Mutational analysis of a nanobody designed against an RNA 2',3'-cyclic phosphodiesterase

The target was the RNA 2',3'-cyclic phosphodiesterase of Aquifex aeolicus.

Target sequence: MKVVRAFVGFFTSKSINEVAERIKKEVDLKIMGKWVEPQNVHMTLQFLGDITEAQAIEVIKNLQEISKKNIPFRIKYKGLGVFPDVKRPRVLWIGVSEGANKLTNLAKEVARLNAKKGIIPKNSKNFVPHVTICRIKSYDRKTLNELLRKYRTVEFGEDEVNKIALISSTLTSVGPIYTVVEEFYLGG

Starting nanobody, numbered sequentially along the chain: QVQLVESGGGMVQPGGSLRLSCAASGFTFSSYDMSWVRRAPGKGPEWVSTIDSSGDYTYYADSVKGRFTISRDNAKNTLYLQMNSLKPEDTALYYCARDMAESGSGTDFDHWGQGTQVTVSS

Backbone model:
């Protein structure tokens, strides 16, 4: 059975795509890991994992339905955070202020439709809007704490959320390659 | 339904080794980060180690770095924890857990196994 690793989401605008590189330079090796390349910066609405072609077809049908029922909206990128928590920082991310509730509602609708008939099991209760900029392997605690404090109220940019996509990923020797399988513009 | 079944626990002397296994079913194992969590007698849960979905990134609590090695076999849907140089303070019930931190779900772990007991004593 042929599978592809995929998620539902969208790529971010150029205004924030280079934040990872700027922060990487600022921390000067005191936070090390996989820093996200500008072309790979994205918002995930639902991680799907490995899905079959049949499951992908159903996700695509669901995204088309969702796109008709939603209109474009603005989001503002603000602040830095970590998952799962500051004691165990594994992922460094950019947060969302304006539009966070609309993103959360969109993610819930995506998950709800994809869970129908057990096609994609529903497995998330709380969505936190975020844009990953680094998968942390090692860090200096003082540097990380100062970074999080410094950027707590900083706005990095904004986007209009006007499309949603099924995006597949393929790991290569130089990192992941993301391919848009299908995308739909939100109605309006 | 998600099932996680740990095995491989037992009694060993200090300095000994054990290899824990966790058989996963009911979900696409290769799509999820996985963790080991332990609970010592009378204490709350303590995170031990995490491995990302592909196996490329591993993370360890300071107390186990250099002694424990997490690994996974996505073809067999199995998570492993190789524990070397065991100490009495490693005595605990060890759980396999599906890790949700990267998904943005707001919870660390959404499913747990029943646990396997590791006892390190002279």
């Amino acid at each position: 059975m042929k599978v592809v690793r995929a998620f539902v989401g969208f790529f971010t605008s150029k205004s924030i795509n280079e934040v990872a590189e700027r922060i990487k330079k600022e921390v000067d090796l005191k936070i090390m890991g996989k820093w996200v390349e500008p072309q790979n910066v994205h918002m995930t609405l639902q991680f799907l994992g490995d899905i079959t072609e049949a499951q992908a077809i159903e996700v695509i049908k669901n995204l088309q339905e969702i796109s008709k029922k939603n209109i474009p909206f603005r989001i503002k990128y603000k602040g830095l955070g970590v998952f799962p928590d500051v004691k165990r920082p594994r992922v460094l991310w950019i947060g969302v202020s304006e539009g966070a509730n609309k993103l959360t509602n969109l993610a819930k609708e995506v998950a709800r439709l994809n869970a129908k008939k057990g096609i994609i099991p529903k497995n998330s209760k709380n969505f936190v809007p975020h844009v990953t900029i680094c998968r942390i392997k090692s860090y200096d605690r003082k540097t990380l704490n100062e970074l999080l404090r410094k950027y707590r109220t900083v706005e990095f940019g904004e986007d209009e959320v006007n499309k949603i996509a099924l995006i597949s990923s393929t790991l290569t020797s130089v990192g992941p390659i993301y391919t848009v399988v299908e995308e739909f513009y939100l109605g309006g | 339904q998600v099932q996680l079944v740990e095995s491989g626990g037992g009694m060993v002397q200090p300095g000994g080794s054990l290899r824990l296994s966790c058989a996963a079913s009911g979900f696409t194992f290769s799509s999820y980060d996985m963790s080991w969590v332990r609970r010592a007698p009378g204490k709350g849960p303590e995170w031990v180690s995490t491995i990302d979905s592909s196996g490329d990134y591993t993370y360890y609590a300071d107390s186990v770095k250099g002694r424990f090695t997490i690994s996974r076999d996505n073809a067999k849907n199995t998570l492993y924890l190789q524990m070397n140089s065991l100490k009495p303070e490693d005595t605990a019930l060890y759980y396999c857990a599906r890790d949700m931190a990267e998904s943005g779900s707001g919870t660390d772990f959404d499913h747990w196994g029943q646990g396997t007991q590791v006892t390190v004593s002279s």

All structures and binding outcomes described here were predicted by computation, and none was measured.

(1) The first design changed M to L at position 100, in CDR3, and was predicted to engage the target far less tightly than the starting nanobody. M100 had only grazed target N123, yet with leucine the binder could not be placed reliably. That marginal contact did not explain so large a loss. The starting sequence was retained.

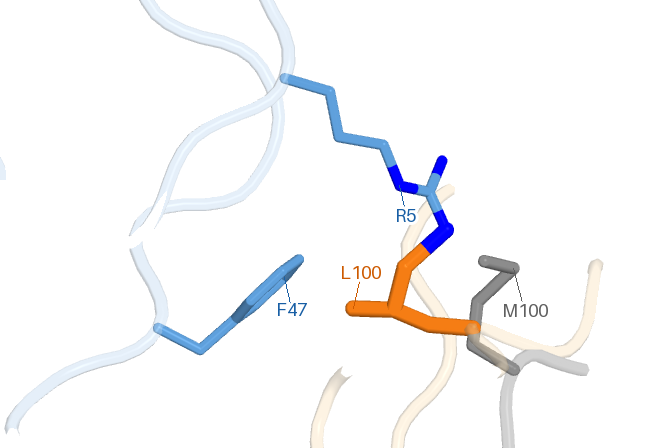
M to L at position 100 near target R5 and F47, with the old binder overlaid on the new pose (old side chain gray, new orange, target residues blue). The close-ups each come from a single predicted structure, whose polar contacts are dashed; the text goes by what most predictions agree on, which may be fewer bonds.

(2) Two CDR3 mutations, S to Y at position 103 and S to W at position 105, gave a variant expected to bind far more tightly than the starting nanobody. S103 had scarcely reached target H130, whereas Y103 rested against target F47. S105 had contacted target S124 and formed a backbone hydrogen bond with N126; W105 instead lay against target A107, K108, A111, N123 and F127. The large aromatic rings probably buried surface that serine could not cover, although their separate contributions were not resolved. This became the best design so far.

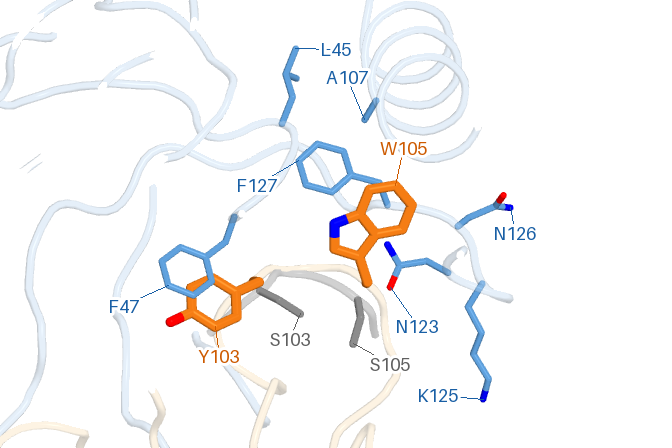
S to Y at position 103 and S to W at position 105, with target L45, F47, A107, N123, K125, N126 and F127.

(3) A design combining S to Y at position 31 in CDR1 with T to D at framework position 50 was predicted to bind far less avidly than the best design so far. S31 had hydrogen-bonded to target R5 and D50, but the binder now adopted a different pose, with Y31 against target L171, T172 and S173. The binder's new aspartate replaced threonine's packing against target R90 with salt bridges to R88 and R90. These charge pairs apparently did not compensate for the rearrangement, and the design was discarded.

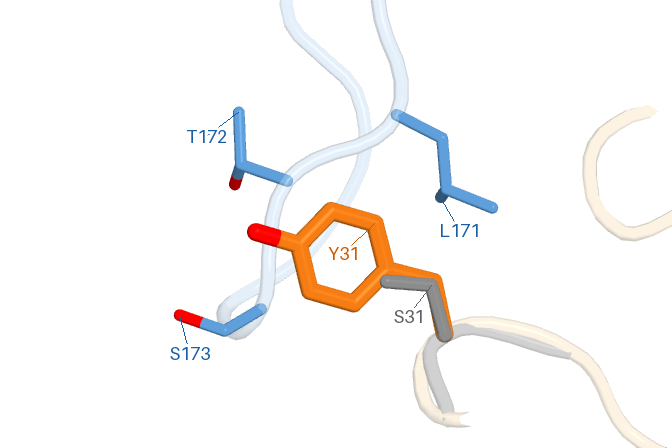
S to Y at position 31 beside target L171, T172 and S173, with the old binder overlaid on the new pose.

(4) When F to R at position 27 and S to Y at position 31 were modeled together in CDR1, the complex was about as stable as that of the best design so far. F27 had made no lasting contact, and R27 only brushed target M1. Y31 kept the backbone hydrogen bond to target R5, bonded to the backbone of V3, and lay along V3, V4, R5 and D50. Binder Y32 gained hydrogen bonds to target D50, and binder M100 met target F47. The added contacts brought no net gain, perhaps because replacing F27 carried a cost, and the pair was not adopted.

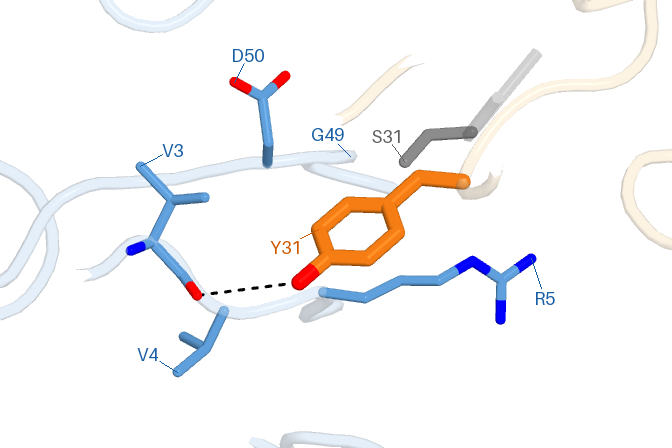
S to Y at position 31, with target V3, V4, R5, G49 and D50.

(5) The next design changed T to A at position 28, Y to E at position 57 and T to E at position 107, one in each CDR. These mutations left predicted affinity far below that of the best design so far. A28 lost threonine's hydrogen bond to target D50. Y57 had bonded to the backbone of target K34 and covered R135, I136 and K137, whereas E57 contacted only K34, forming a salt bridge. E107 settled against target S124, which threonine had only skimmed. The salt bridge from binder D33 to target R90 also disappeared. Losing the tyrosine's broad contact plausibly contributed, but no mutation was isolated and none was kept.

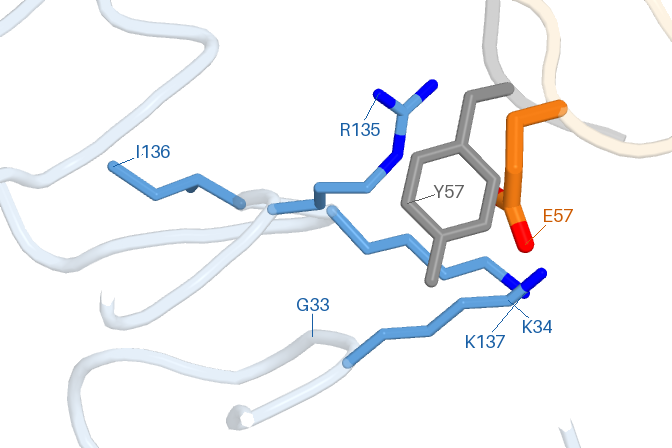
Y to E at position 57, with target G33, K34, R135, I136 and K137.

(6) The binder bearing S to Y at position 31 and Y to W at position 59, in CDR2, was predicted to engage the target far less tightly than the best design so far. W59 still leaned on target R90 but lacked tyrosine's hydrogen bond to the backbone of I136. The pose shifted: position 31 left target R5 and D50 for L171, and binder Y57 lost its bond to target K34 and its packing against R135. The bulkier ring, with no hydroxyl, may have fitted poorly at position 59. The design was set aside.

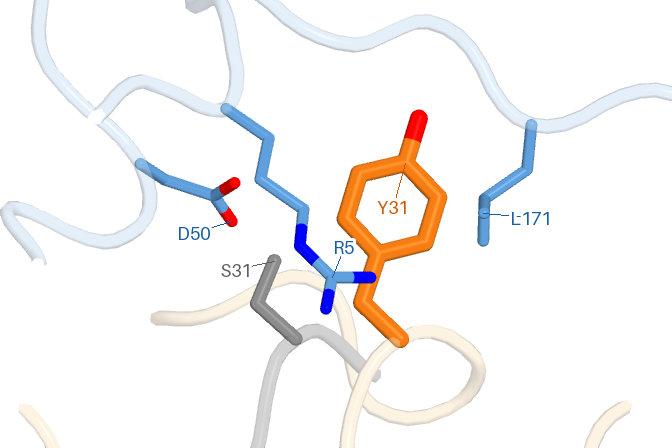
S to Y at position 31, with target R5, D50 and L171.

(7) Another design combined S to Y at position 31, S to P at position 53, S to E at position 54 and K to E at position 65. It was expected to bind more tightly than the best design so far. Y31 again lay along target V3, V4, R5 and D50 and bonded to the backbone of V3, while binder T28 and Y32 gained hydrogen bonds to target D50. In CDR2, P53 rested on target L171, where serine had only grazed R5, and E54 came just within reach of L171 and T172. Framework position 65 made no stable contact before or after. Closer CDR1 packing was a plausible contributor, though similar contacts had not sufficed in design 4. All four mutations were carried forward.

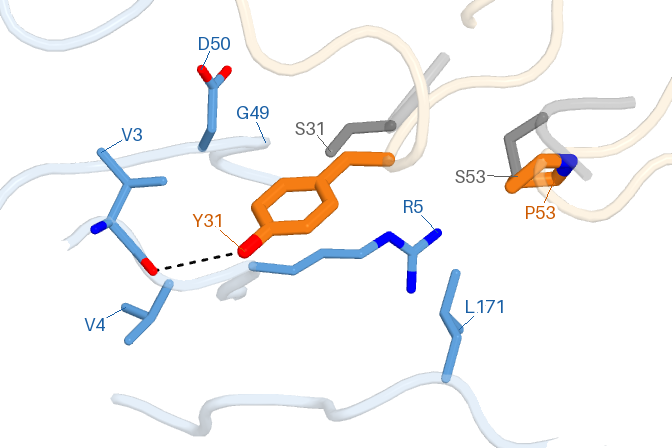
S to Y at position 31 and S to P at position 53, with target V3, V4, R5, G49, D50 and L171.

(8) The variant with D to E at both position 56 in CDR2 and position 108 in CDR3 was predicted to bind less avidly than the best design so far. D56 had hardly touched target K137, while the longer E56 formed a salt bridge with K34. E108 preserved the salt bridge to target R88. However, binder Y31 lost its contacts with target V3 and V4, which may have outweighed the new charge pair. Neither mutation was retained.

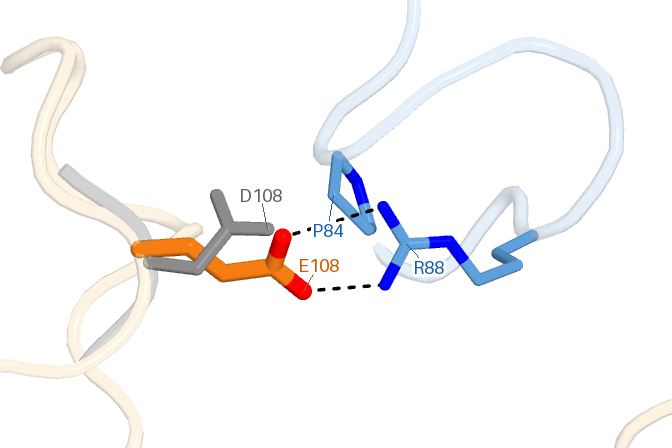
D to E at position 108, with target P84 and R88.

(9) When E to S at position 54 was modeled, restoring the original CDR2 residue, the complex was slightly stabilized relative to the best design so far. Glutamate had only skimmed target L171 and T172, and serine made no persistent contact. Removing a charge that had no partner at the edge of the interface could account for the small gain. The reversion was carried forward.

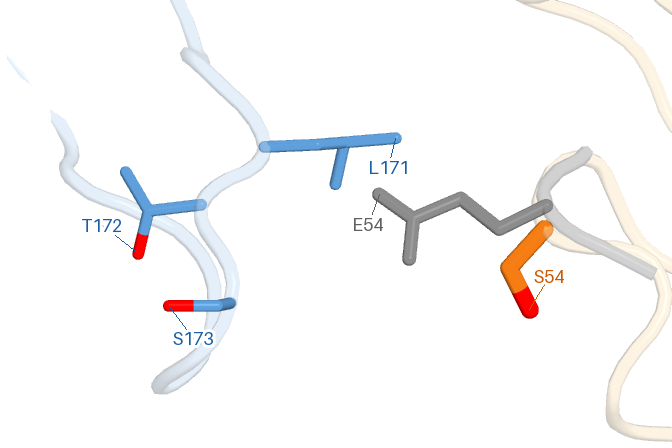
E to S at position 54, with target L171, T172 and S173.

(10) Together, D to E at position 56, E to K at position 65 and F to Y at position 109 appeared to leave predicted affinity about level with the best design so far. E56 turned a glancing contact with target K137 into a salt bridge. Position 65 still had no steady partner, and in CDR3, Y109 just reached target R88, which phenylalanine had not. A salt bridge exposed to water often contributes little, as may have been the case here. The mutations were not kept.

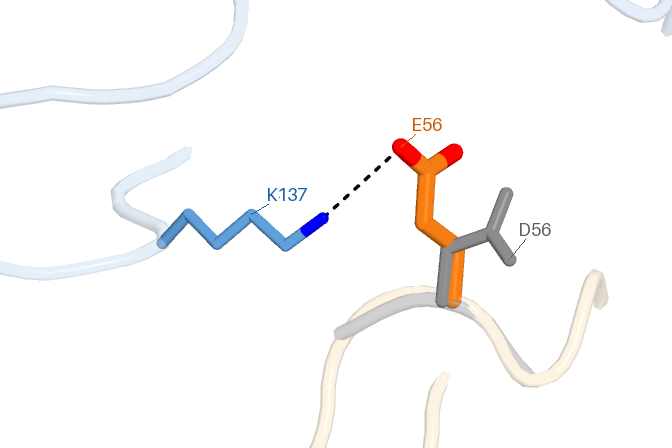
D to E at position 56, with target K137.

(11) The binder bearing D to E at position 56, E to K at position 65 and D to E at position 108 was predicted to engage the target about as tightly as the best design so far. E56 again paired with target K137, E108 held target R88 as aspartate had, and binder T50 gained a hydrogen bond to target R90. The same two glutamates had been unfavorable in design 8, so their effect seemed to depend on the residues at positions 54 and 65. This design was not adopted.

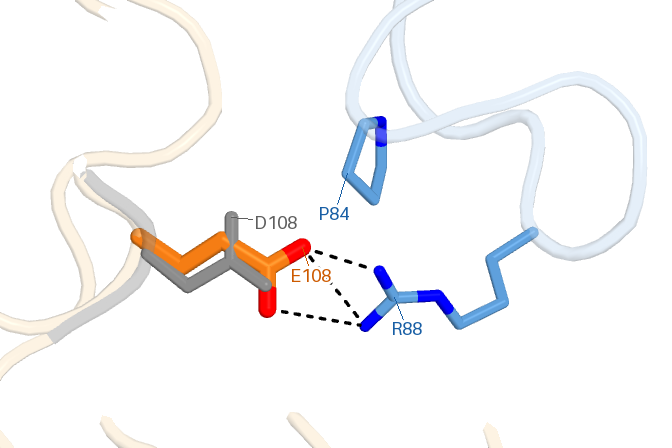
D to E at position 108, shown beside target P84 and R88.

(12) A variant with P to S at position 53, E to K at position 65 and H to Y at position 111 was expected to bind about as well as the best design so far. S53 gave up proline's by then faint contact with target L171, and position 65 remained unengaged. In CDR3, Y111 lay against target P121, whereas histidine had lacked a stable partner, but binder Y59 lost its packing against target I136. These changes were presumably small or offsetting, and none was carried forward.

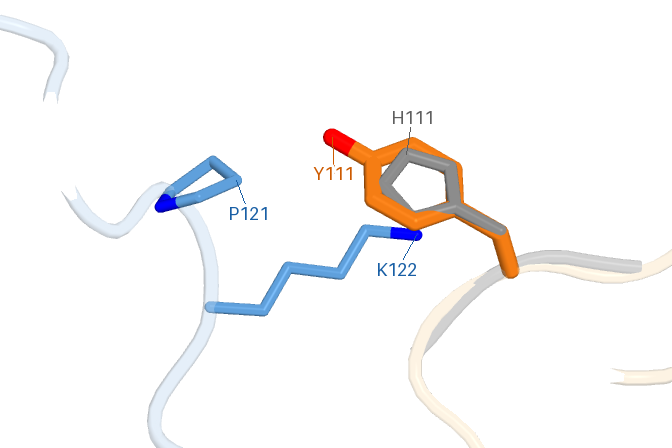
H to Y at position 111, with target P121 and K122.

(13) With Y to L at position 31 as its only mutation, the next design was predicted to bind less avidly than the best design so far. Tyrosine had hydrogen-bonded to target V3 and R5 and covered V4, R5 and D50; leucine merely rested against R5. Neighboring contacts also loosened, as binder T28 lost its packing against target D50, and binder Y32 lost a hydrogen bond to that residue and its contact with target F47. A hydrophobic side chain alone thus seemed insufficient, probably because both the ring and the hydroxyl helped to seat CDR1. Tyrosine was retained.

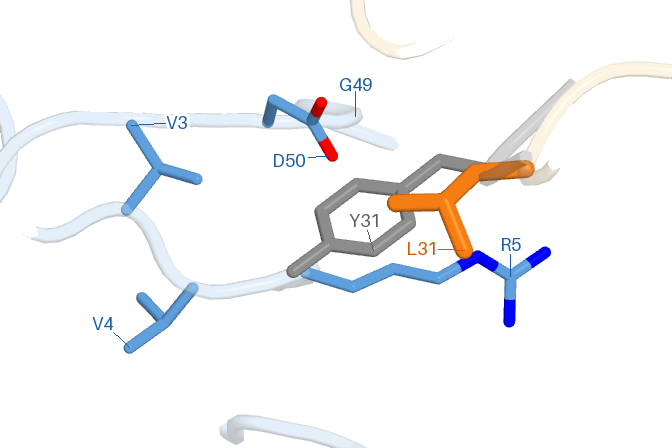
Y to L at position 31, with target V3, V4, R5, G49 and D50.

(14) When Y to L at position 31 was modeled with two CDR3 mutations, R to I at position 98 and T to R at position 107, the complex was greatly destabilized relative to the best design so far. L31 kept only the backbone hydrogen bond to target R5. Position 98 had no steady target contact with either residue. T107 had brushed target S124 and K125, whereas R107 pressed against P84 and R88, bringing two positive charges together. That repulsion may have compounded the loss of tyrosine, although an effect of I98 on the loop could not be excluded. The design was discarded.

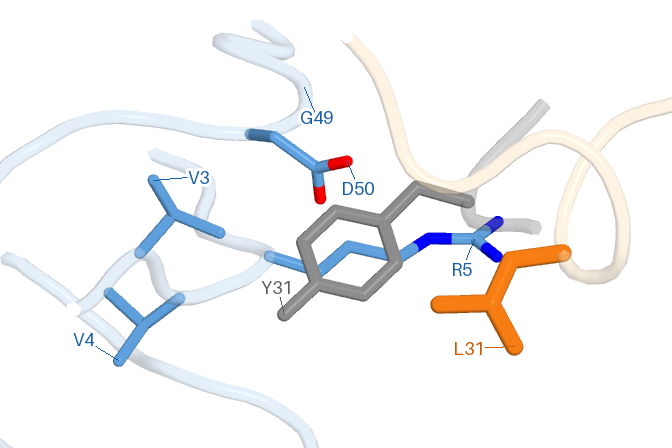
Y to L at position 31, shown beside target V3, V4, R5, G49 and D50.

Design 9 was the best overall, with a confidently modeled interface and far stronger predicted binding than the starting nanobody. It carried S to Y at positions 31 and 103, S to P at position 53, K to E at position 65 and S to W at position 105.

Final sequence: QVQLVESGGGMVQPGGSLRLSCAASGFTFSYYDMSWVRRAPGKGPEWVSTIDPSGDYTYYADSVEGRFTISRDNAKNTLYLQMNSLKPEDTALYYCARDMAEYGWGTDFDHWGQGTQVTVSS

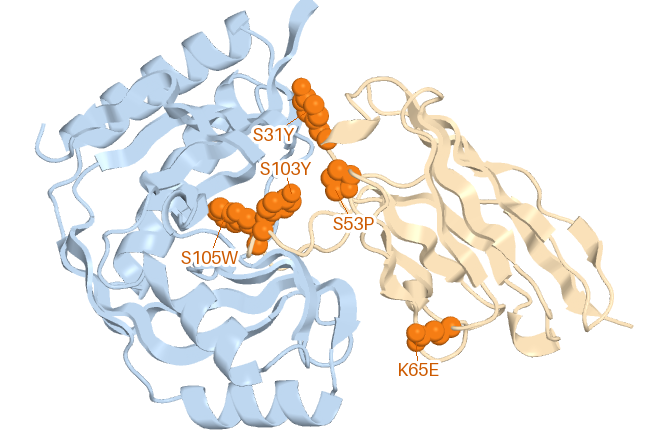
The whole final complex, with the target pale blue, the binder pale orange and side chains that differ from the start as orange spheres.

The predictions favored aromatic side chains in all three binder loops. In CDR3, the largest gain came jointly from Y103, against target F47, and W105, which lay among target A107, K108, A111, N123 and F127 and, in the final model, bonded to the backbone of L45. In CDR1, tyrosine was preferred to leucine at position 31, along target V3 to R5, with binder T28 and Y32 holding target D50. In CDR2, Y57 and Y59 bonded to the target backbone at K34 and I136. Acidic binder residues complemented the target's arginines: D33 and D99 paired with R90, E102 with R135, and D108 with R88.

The predictions disfavored leucine in place of M100 and, slightly, glutamate at position 54. They also disfavored combinations that replaced Y57 or Y59, put aspartate at binder position 50, or brought arginine near target R88, while positions 53, 65, 109 and 111 appeared tolerant. Designs with extra salt bridges showed no predicted gain, and the models instead favored preserving the pose, its aromatic packing and its hydrogen bonds to the target backbone.